# Changing a nanobody against KhpA, side chain by side chain

The target was KhpA, a bacterial RNA-binding protein. The site lay along a helical face and extended over a neighbouring loop toward a strand.

Target sequence: MLYRLCLFLVSALVDDPTQIEIERIETEKIDIILIKAGKEDQGKIVGKKGKTIDSLRTFLAGIANRVGKEIVVDIIEK

Starting nanobody: ELQLVESGGGLVQAGGSLTVSCAASGSIRKIVFMGWSRQAPGKERELVAEINILGGLLYADTVKGRFTISRDNAKNTLYLQMNSLKPEDTAMYYCAANAKRPVDKLLVWYWGQGTQVTVSG

In silico complex, binder last:
Amino acid sequence: MLYRLCLFLVSALVDDPTQIEIERIETEKIDIILIKAGKEDQGKIVGKKGKTIDSLRTFLAGIANRVGKEIVVDIIEK
Amino acid sequence: ELQLVESGGGLVQAGGSLTVSCAASGSIRKIVFMGWSRQAPGKERELVAEINILGGLLYADTVKGRFTISRDNAKNTLYLQMNSLKPEDTAMYYCAANAKRPVDKLLVWYWGQGTQVTVSG
């Protein structure tokens, strides 16, 4: 469910969700959620001084911890 | 505004098949999630199946392997193919879509009126 929640939140932040890619990469100990966005939408997801993506990371990590998982959320340009 | 109209419900015998449809009209370009929920009498509404804007699919465990969700973008129509129907599948089936409101771009859920599926035997 972390993938679905991430897609919901990112879609609320960007102008055109069809251009977003979200990948879940499983490692032995940590799940990585990689958000791929165009430059303009990347700025909206990151926010001023990174405050928006930090809030997203904190929120998703809190939910993941409640089900006994660790996650890392990262964003890159497409 | 996005509007959703379900159709295709009806009475079917156990073991049979039925397809329900959801025609979407209005602002359909920014639908993030679209899917089916159902509510049987005296029970809470439950998610049945969902397709997201990136093509990902989600099914309730109770319908996996029996139900298939699909979308025809040319017709703006969402389908739920229900096979191997059981009396427990009897419910009102609602189409739902999560999309941005045009006026303020807030991401909200839109619901159809529902279509009744009744499985006898």
């Amino acid at each position: 469910m972390l993938y679905r929640l991430c897609l919901f939140l990112v879609s609320a932040l960007v102008d055109d969700p069809t251009q977003i890619e979200i990948e879940r990469i499983e490692t032995e100990k940590i799940d990585i959620i990689l958000i791929k966005a165009g430059k303009e939408d990347q700025g909206k997801i990151v926010g001023k001084k990174g405050k928006t993506i930090d809030s997203l990371r904190t929120f998703l990590a809190g939910i993941a911890n409640r089900v006994g998982k660790e996650i890392v959320v990262d964003i890159i340009e497409k | 505004e996005l509007q959703l109209v379900e159709s295709g419900g009806g009475l079917v015998q156990a073991g049979g098949s039925l397809t329900v449809s959801c025609a979407a009209s209005g602002s359909i370009r920014k639908i993030v999630f679209m899917g089916w929920s159902r509510q049987a009498p005296g029970k809470e509404r439950e998610l049945v199946a969902e397709i997201n804007i990136l093509g990902g699919l989600l099914y309730a465990d109770t319908v996996k392997g029996r139900f298939t969700i699909s979308r025809d973008n040319a017709k703006n129509t969402l389908y739920l193919q229900m096979n191997s129907l059981k009396p427990e599948d009897t419910a009102m089936y609602y189409c739902a879509a999560n999309a941005k409101r045009p006026v303020d771009k807030l991401l909200v859920w839109y619901w159809g009126q529902g279509t009744q599926v009744t499985v006898s035997g």

Every structure here was predicted, and every statement about binding was inferred from those models without any measurement. Residues are numbered sequentially along each chain, not by an antibody scheme.

At the start, all three of the nanobody's binding loops, CDR1 to CDR3, touched the target. They covered its hydrophobic Leu7 and Phe8, with a salt bridge to its Arg4 and hydrogen bonds to its backbone nearby. A script chose the changes, building each candidate on the best design so far.

## Phe33 to Tyr and Trp109 to Tyr

The first candidate changed Phe33 to Tyr in CDR1 and Trp109 to Tyr in CDR3, and predicted binding was weaker. Phe33 had rested against the target's Arg4, Leu7 and Phe8, while Trp109 only grazed that arginine. No reliable complex emerged. A hydroxyl may have suited this oily patch poorly, but neither change was tested alone.

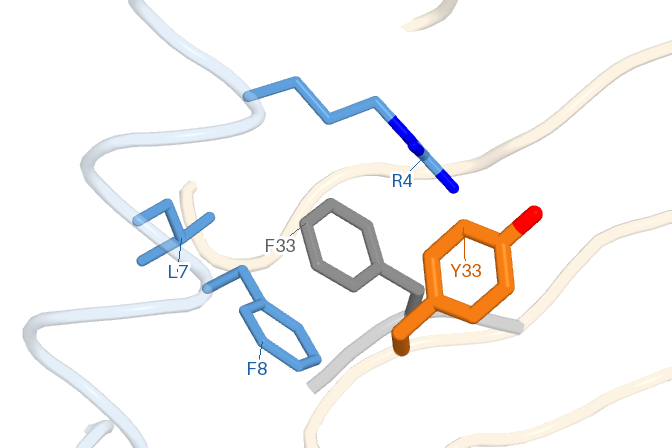
Phe33 to Tyr on the earlier pose, with the old side chain gray, the new one orange, and target Arg4, Leu7 and Phe8 blue. These views use one predicted model apiece and draw its polar contacts as dashes; the discussion ignores those that don't recur across predictions.

## Lys100 to Phe and Leu107 to Thr

Changing Lys100 to Phe and Leu107 to Thr, both in CDR3, was expected to hurt. The lysine had hydrogen-bonded to the backbone of target Ser11 and Val14, and the leucine had covered target Phe8, Ser11 and Ala12. The new pose was uncertain. A phenyl ring cannot donate those bonds and threonine offers less hydrophobic surface, so either loss could have mattered.

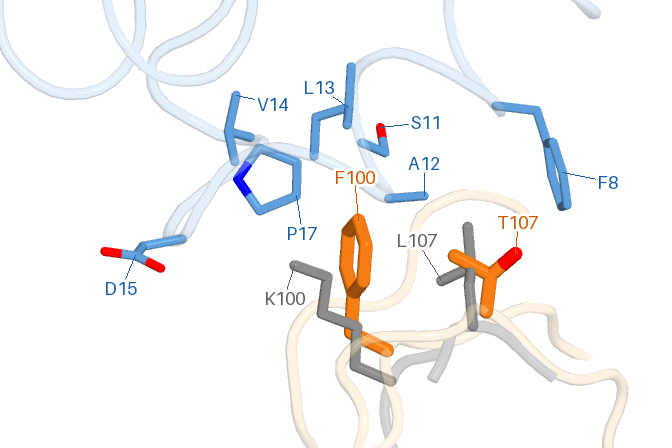
Lys100 to Phe and Leu107 to Thr on the earlier pose, near target Phe8, Ser11, Ala12 and Val14.

## Lys100 to Trp

Lys100 to Trp, made alone, underperformed in silico. The nanobody could no longer be placed with confidence. Lysine's flexible, charged tip suits the backbone carbonyls exposed at a helix end, and a bulky indole probably could not reach them in the same way.

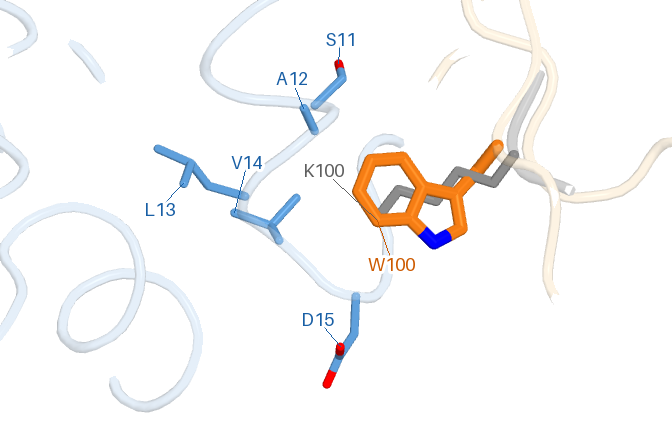
Lys100 to Trp on the earlier pose, beside target Ser11 through Asp15.

## Lys30 to Asn and Leu54 to Phe

With Lys30 to Asn in CDR1 and Leu54 to Phe in CDR2, the candidate was expected to be a weaker binder. Lys30 had bonded to the backbone of target Asp15, and Leu54 had leaned on target Leu7. Without a dependable pose, the effects of shortening one side chain and enlarging the other remained unclear.

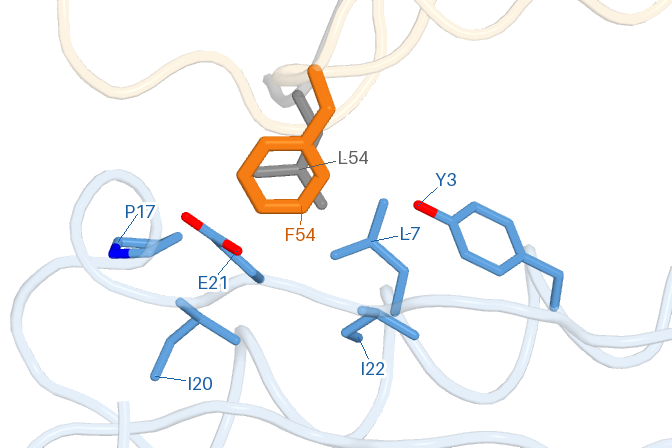
Leu54 to Phe among target Tyr3, Leu7, Pro17 and Ile22.

## Arg29 to Tyr and Lys100 to Ser

Arg29 to Tyr in CDR1, paired with Lys100 to Ser, was predicted to weaken binding. Arg29 had made no lasting target contact, and the candidate found no convincing pose. Serine was plausibly too short to replace lysine's backbone bonds, though the tyrosine could also have contributed.

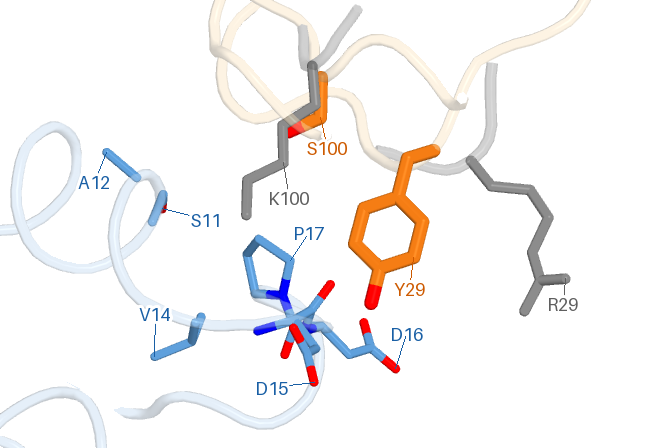
Arg29 to Tyr and Lys100 to Ser on the earlier pose, near target Ser11, Val14 and Asp15.

## Asn98 to Leu

Predicted binding was weaker after changing Asn98 to Leu in CDR3. The asparagine had sat against target Phe8. Leucine would seem a natural partner for that ring, but the model was too uncertain to show why it fared worse.

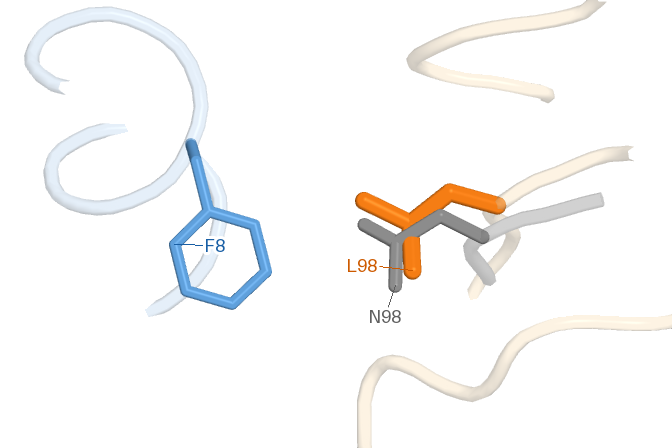
Asn98 to Leu beside target Phe8.

## Glu50 to Ala

Glu50 to Ala in CDR2 was expected to hurt binding. The glutamate had lain against target Arg4 and formed a salt bridge with it. Alanine has neither the charge nor the reach for that, which may explain why no clear binding mode remained.

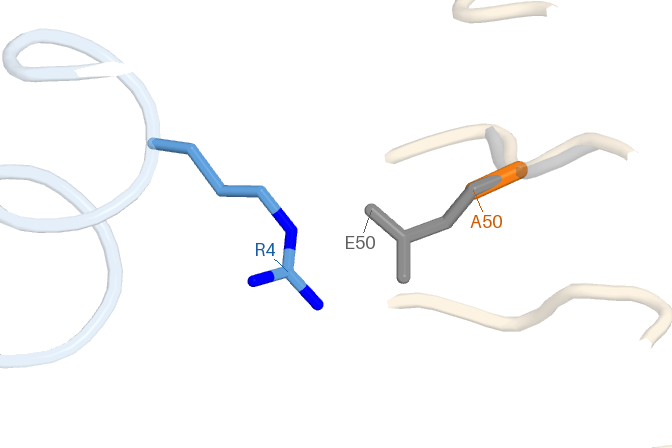
Glu50 to Ala on the earlier pose, facing target Arg4.

## Asn52 to Asp

Asn52 to Asp in CDR2 was predicted to strengthen binding greatly. Asparagine had touched only target Leu7. Aspartate kept that contact, and also pressed against target Tyr3 and hydrogen-bonded to it. The two side chains are nearly the same shape, so the gain likely came from the carboxylate, a good acceptor for a tyrosine hydroxyl. This became the best design so far, and Asp52 was carried forward.

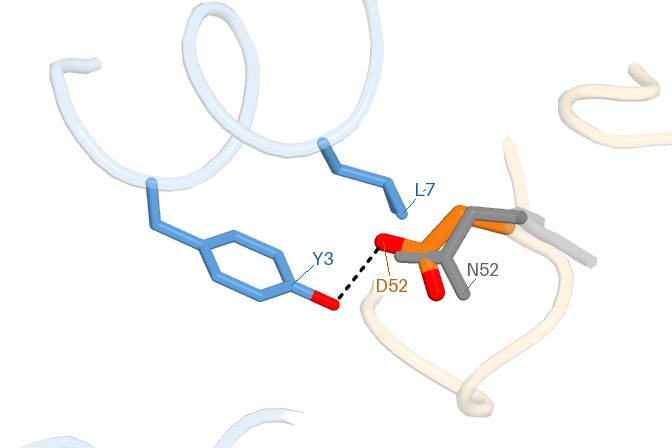
Asn52 to Asp with target Tyr3 and Leu7.

## Asn98 to Leu alongside Asp52

On this new background, Asn98 to Leu underperformed in silico by a wide margin. Leucine met target Phe8 just as asparagine had, so the contacts did not explain the drop. An aromatic neighbour was evidently no guarantee that a greasier residue would help.

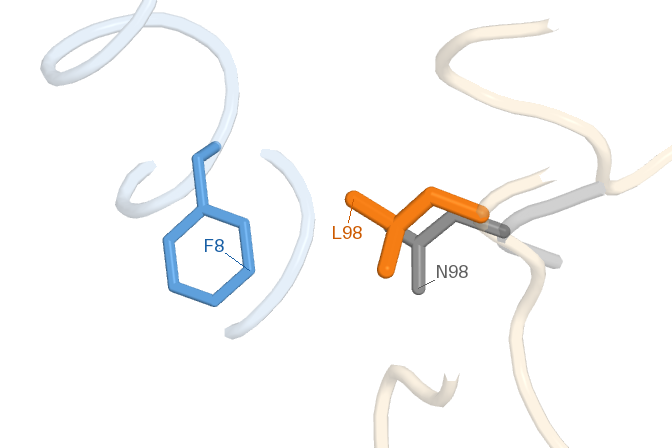
Asn98 to Leu next to target Phe8.

## Val32 to Asn

Changing Val32 to Asn in CDR1 left predicted binding much weaker. Valine had nestled against target Ser11 and Pro17, whereas the candidate had no trustworthy pose. Burying an amide costs its bonds to water, and this spot may have offered nothing in return.

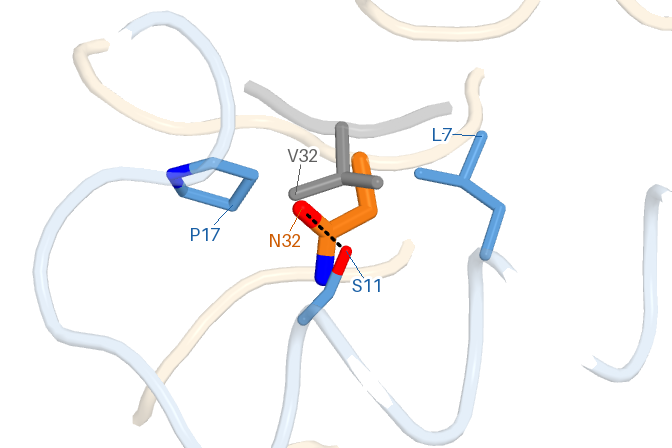
Val32 to Asn near target Leu7, Ser11 and Pro17.

## Leu54 to Asn

The candidate carrying Leu54 to Asn was expected to be a weaker binder. In the best design so far, leucine contacted target Tyr3, Leu7 and Ile22. Asparagine instead touched the target's Glu21 and hydrogen-bonded to its Tyr3 and the backbone of its Ile20 and Ile22. Those new bonds apparently did not repay the loss of leucine's hydrophobic fit.

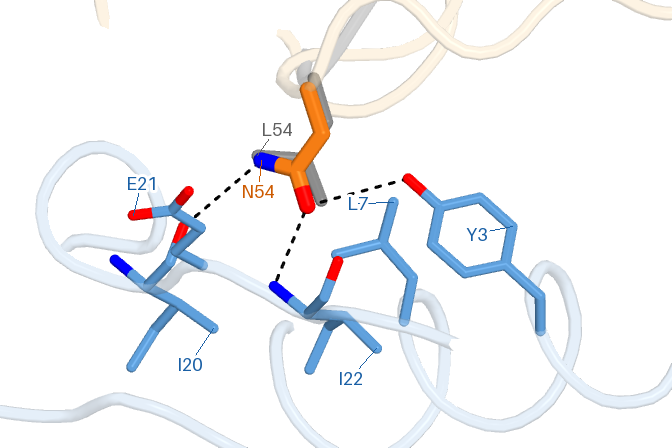
Leu54 to Asn with target Tyr3, Leu7 and Ile20 through Ile22.

## Glu50 to Arg

Glu50 to Arg was predicted to weaken binding sharply. It put a positive charge where glutamate had paired with target Arg4, and no credible complex formed. Repulsion was plausible, and together with the alanine result this suggested that the salt bridge itself mattered.

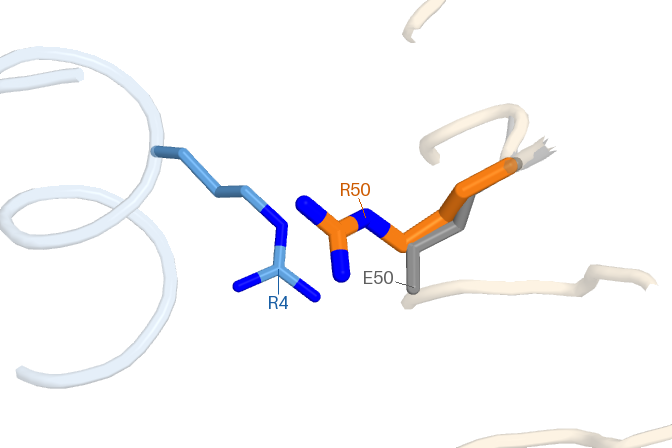
Glu50 to Arg on the earlier pose, opposite target Arg4.

## Asp52 to Met

Asp52 to Met was expected to hurt badly. Aspartate had engaged target Tyr3 and Leu7, but with methionine the placement became doubtful. The longer, nonpolar chain probably could not replace the hydrogen bond to the tyrosine.

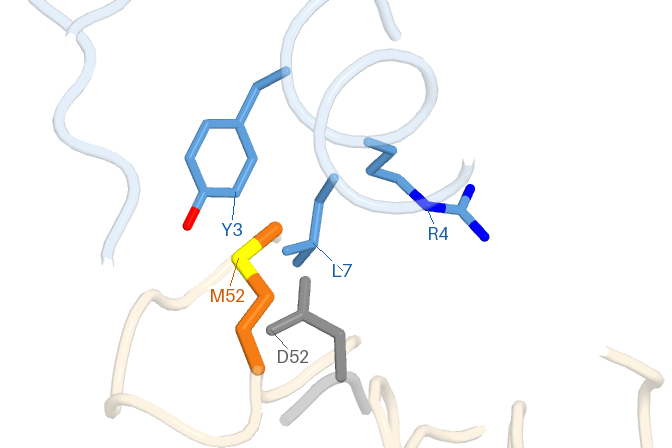
Asp52 to Met near target Tyr3, Arg4 and Leu7.

## Asn98 to Thr and Leu107 to Arg

Together, Asn98 to Thr and Leu107 to Arg gave far weaker predicted binding. Both original residues had touched target Phe8, with the leucine also covering target Ser11 and Ala12. No firm pose resulted. A charge on this uncharged surface may have been costly, although the threonine could equally have been responsible.

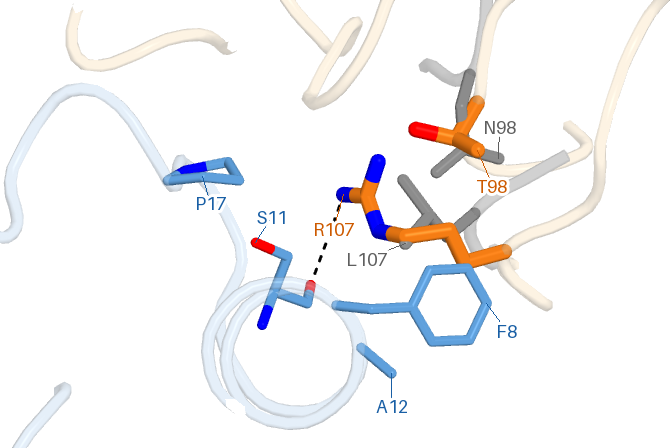
Asn98 to Thr and Leu107 to Arg by target Phe8, Ser11, Ala12 and Pro17.

## Phe33 to Leu

Phe33 to Leu underperformed heavily in silico. Where the ring had spanned target Arg4, Leu7 and Phe8, leucine reached only Phe8. Elsewhere, the binder's Val32 gained contact with target Phe8 and its Asp52 formed a salt bridge with target Arg4, while its Ile53 lost target Thr18. These adjustments seemingly could not replace the ring's broad coverage.

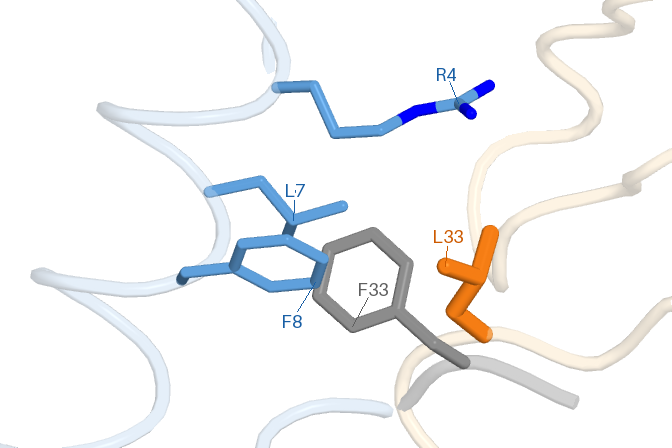
Phe33 to Leu with target Arg4, Leu7 and Phe8.

## Asp52 to Gln and Ile53 to Leu

Predicted binding was much weaker with Asp52 to Gln and Ile53 to Leu in CDR2. Aspartate had bonded to target Tyr3, and isoleucine had fitted against target Leu7, Pro17 and Thr18. The new arrangement was unresolved. Losing the short carboxylate would fit the other results at position 52, but the altered branching next door might also have counted.

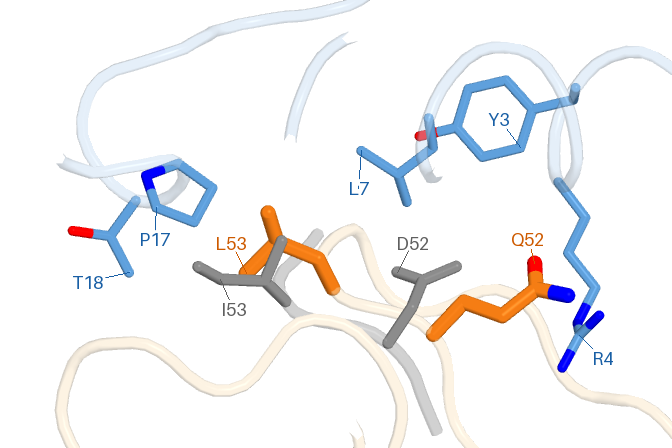
Asp52 to Gln and Ile53 to Leu near target Tyr3, Leu7, Pro17 and Thr18.

## Lys100 to Tyr

Lys100 to Tyr was predicted to weaken binding. In the best design so far, lysine bonded to the backbone of target Ser11, Ala12 and Val14 and lay against target Pro17. Tyrosine kept only the bond to Ser11. As with the earlier replacements, it probably could not match an ammonium group serving several carbonyls at once.

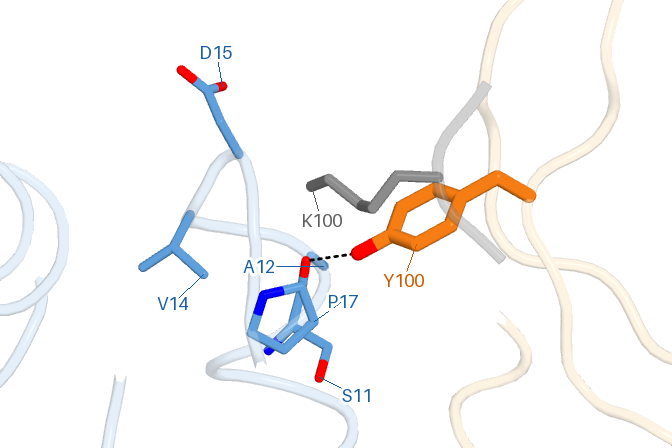
Lys100 to Tyr with target Ser11, Ala12, Val14 and Pro17.

## Lys30 to Gly and Gly56 to Glu

With Lys30 to Gly in CDR1 and Gly56 to Glu in CDR2, predicted binding was stronger. Position 30 gave up its bond to the target's Asp15 backbone and its contact with target Pro17, and merely brushed target Thr18. Position 56, previously without a steady partner, now rested on target Tyr3 and formed a salt bridge with Arg24 on the target's strand. The new contacts may have outweighed the lost ones, but neither change was isolated. Both were carried forward in the best design so far.

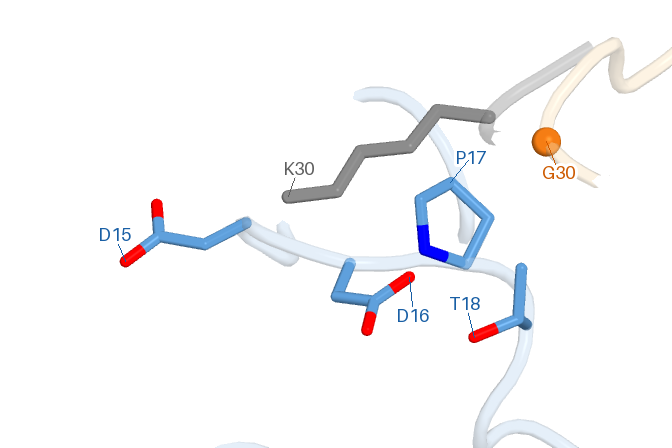
Lys30 to Gly beside target Asp15 through Thr18.

## Lys105 to Arg

Lys105 to Arg in CDR3 left predicted binding essentially unchanged. Lysine had only skimmed target Asp15, while arginine hydrogen-bonded to its backbone. That bond perhaps gained little over bonding to water, and the change was not kept.

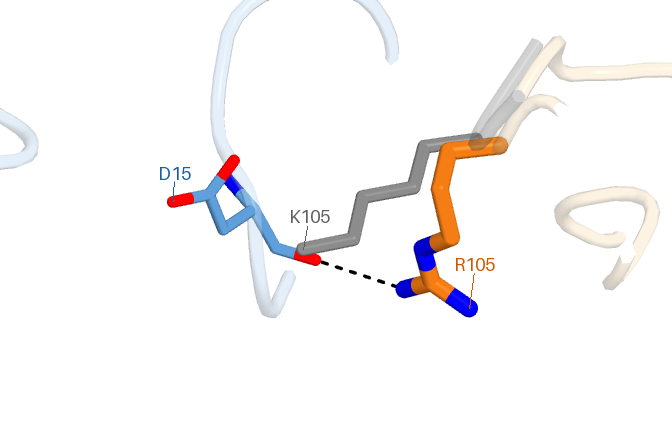
Lys105 to Arg near target Asp15.

## The resulting design and what KhpA asked of it

The best design overall combined Lys30 to Gly, Asn52 to Asp and Gly56 to Glu. Its interface was modelled with confidence, and it was expected to be a far stronger binder than the starting nanobody.

Final sequence: ELQLVESGGGLVQAGGSLTVSCAASGSIRGIVFMGWSRQAPGKERELVAEIDILGELLYADTVKGRFTISRDNAKNTLYLQMNSLKPEDTAMYYCAANAKRPVDKLLVWYWGQGTQVTVSG

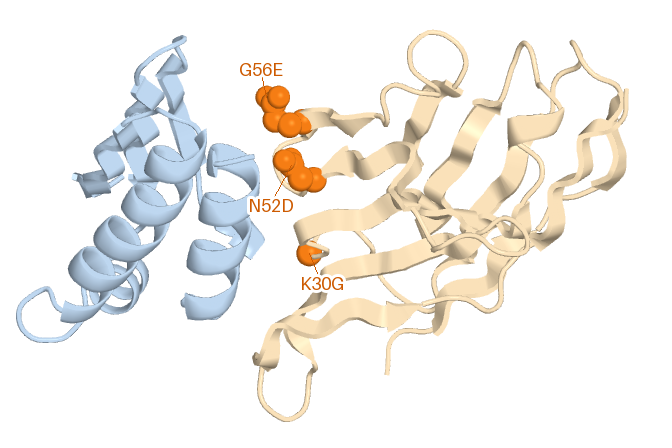
The whole final complex, with the target pale blue, the binder pale orange and the side chains that differ from the start as orange spheres.

The predictions favored a closely fitted hydrophobic centre. The binder's Phe33 spread its ring across target Arg4, Leu7 and Phe8, while its aliphatic Val32, Ile53, Leu54 and Leu107 covered the surrounding surface, though Ile53 and Leu107 were only ever changed alongside another residue. Beside target Phe8, the binder's Asn98 was preferred to leucine.

Around that centre, the models favored charged side chains with specific partners: Glu50 for target Arg4, a short Asp52 for target Tyr3, Lys100 for the backbone at the end of the target's helix, and probably Glu56 for target Arg24. They argued against removing or reversing the charge at binder position 50, replacing Asp52 or Lys100, shrinking Phe33, or putting a polar amide at 32 or 54. An extra hydrogen bond was not enough in itself to improve predicted binding, particularly when hydrophobic packing was given up to make it.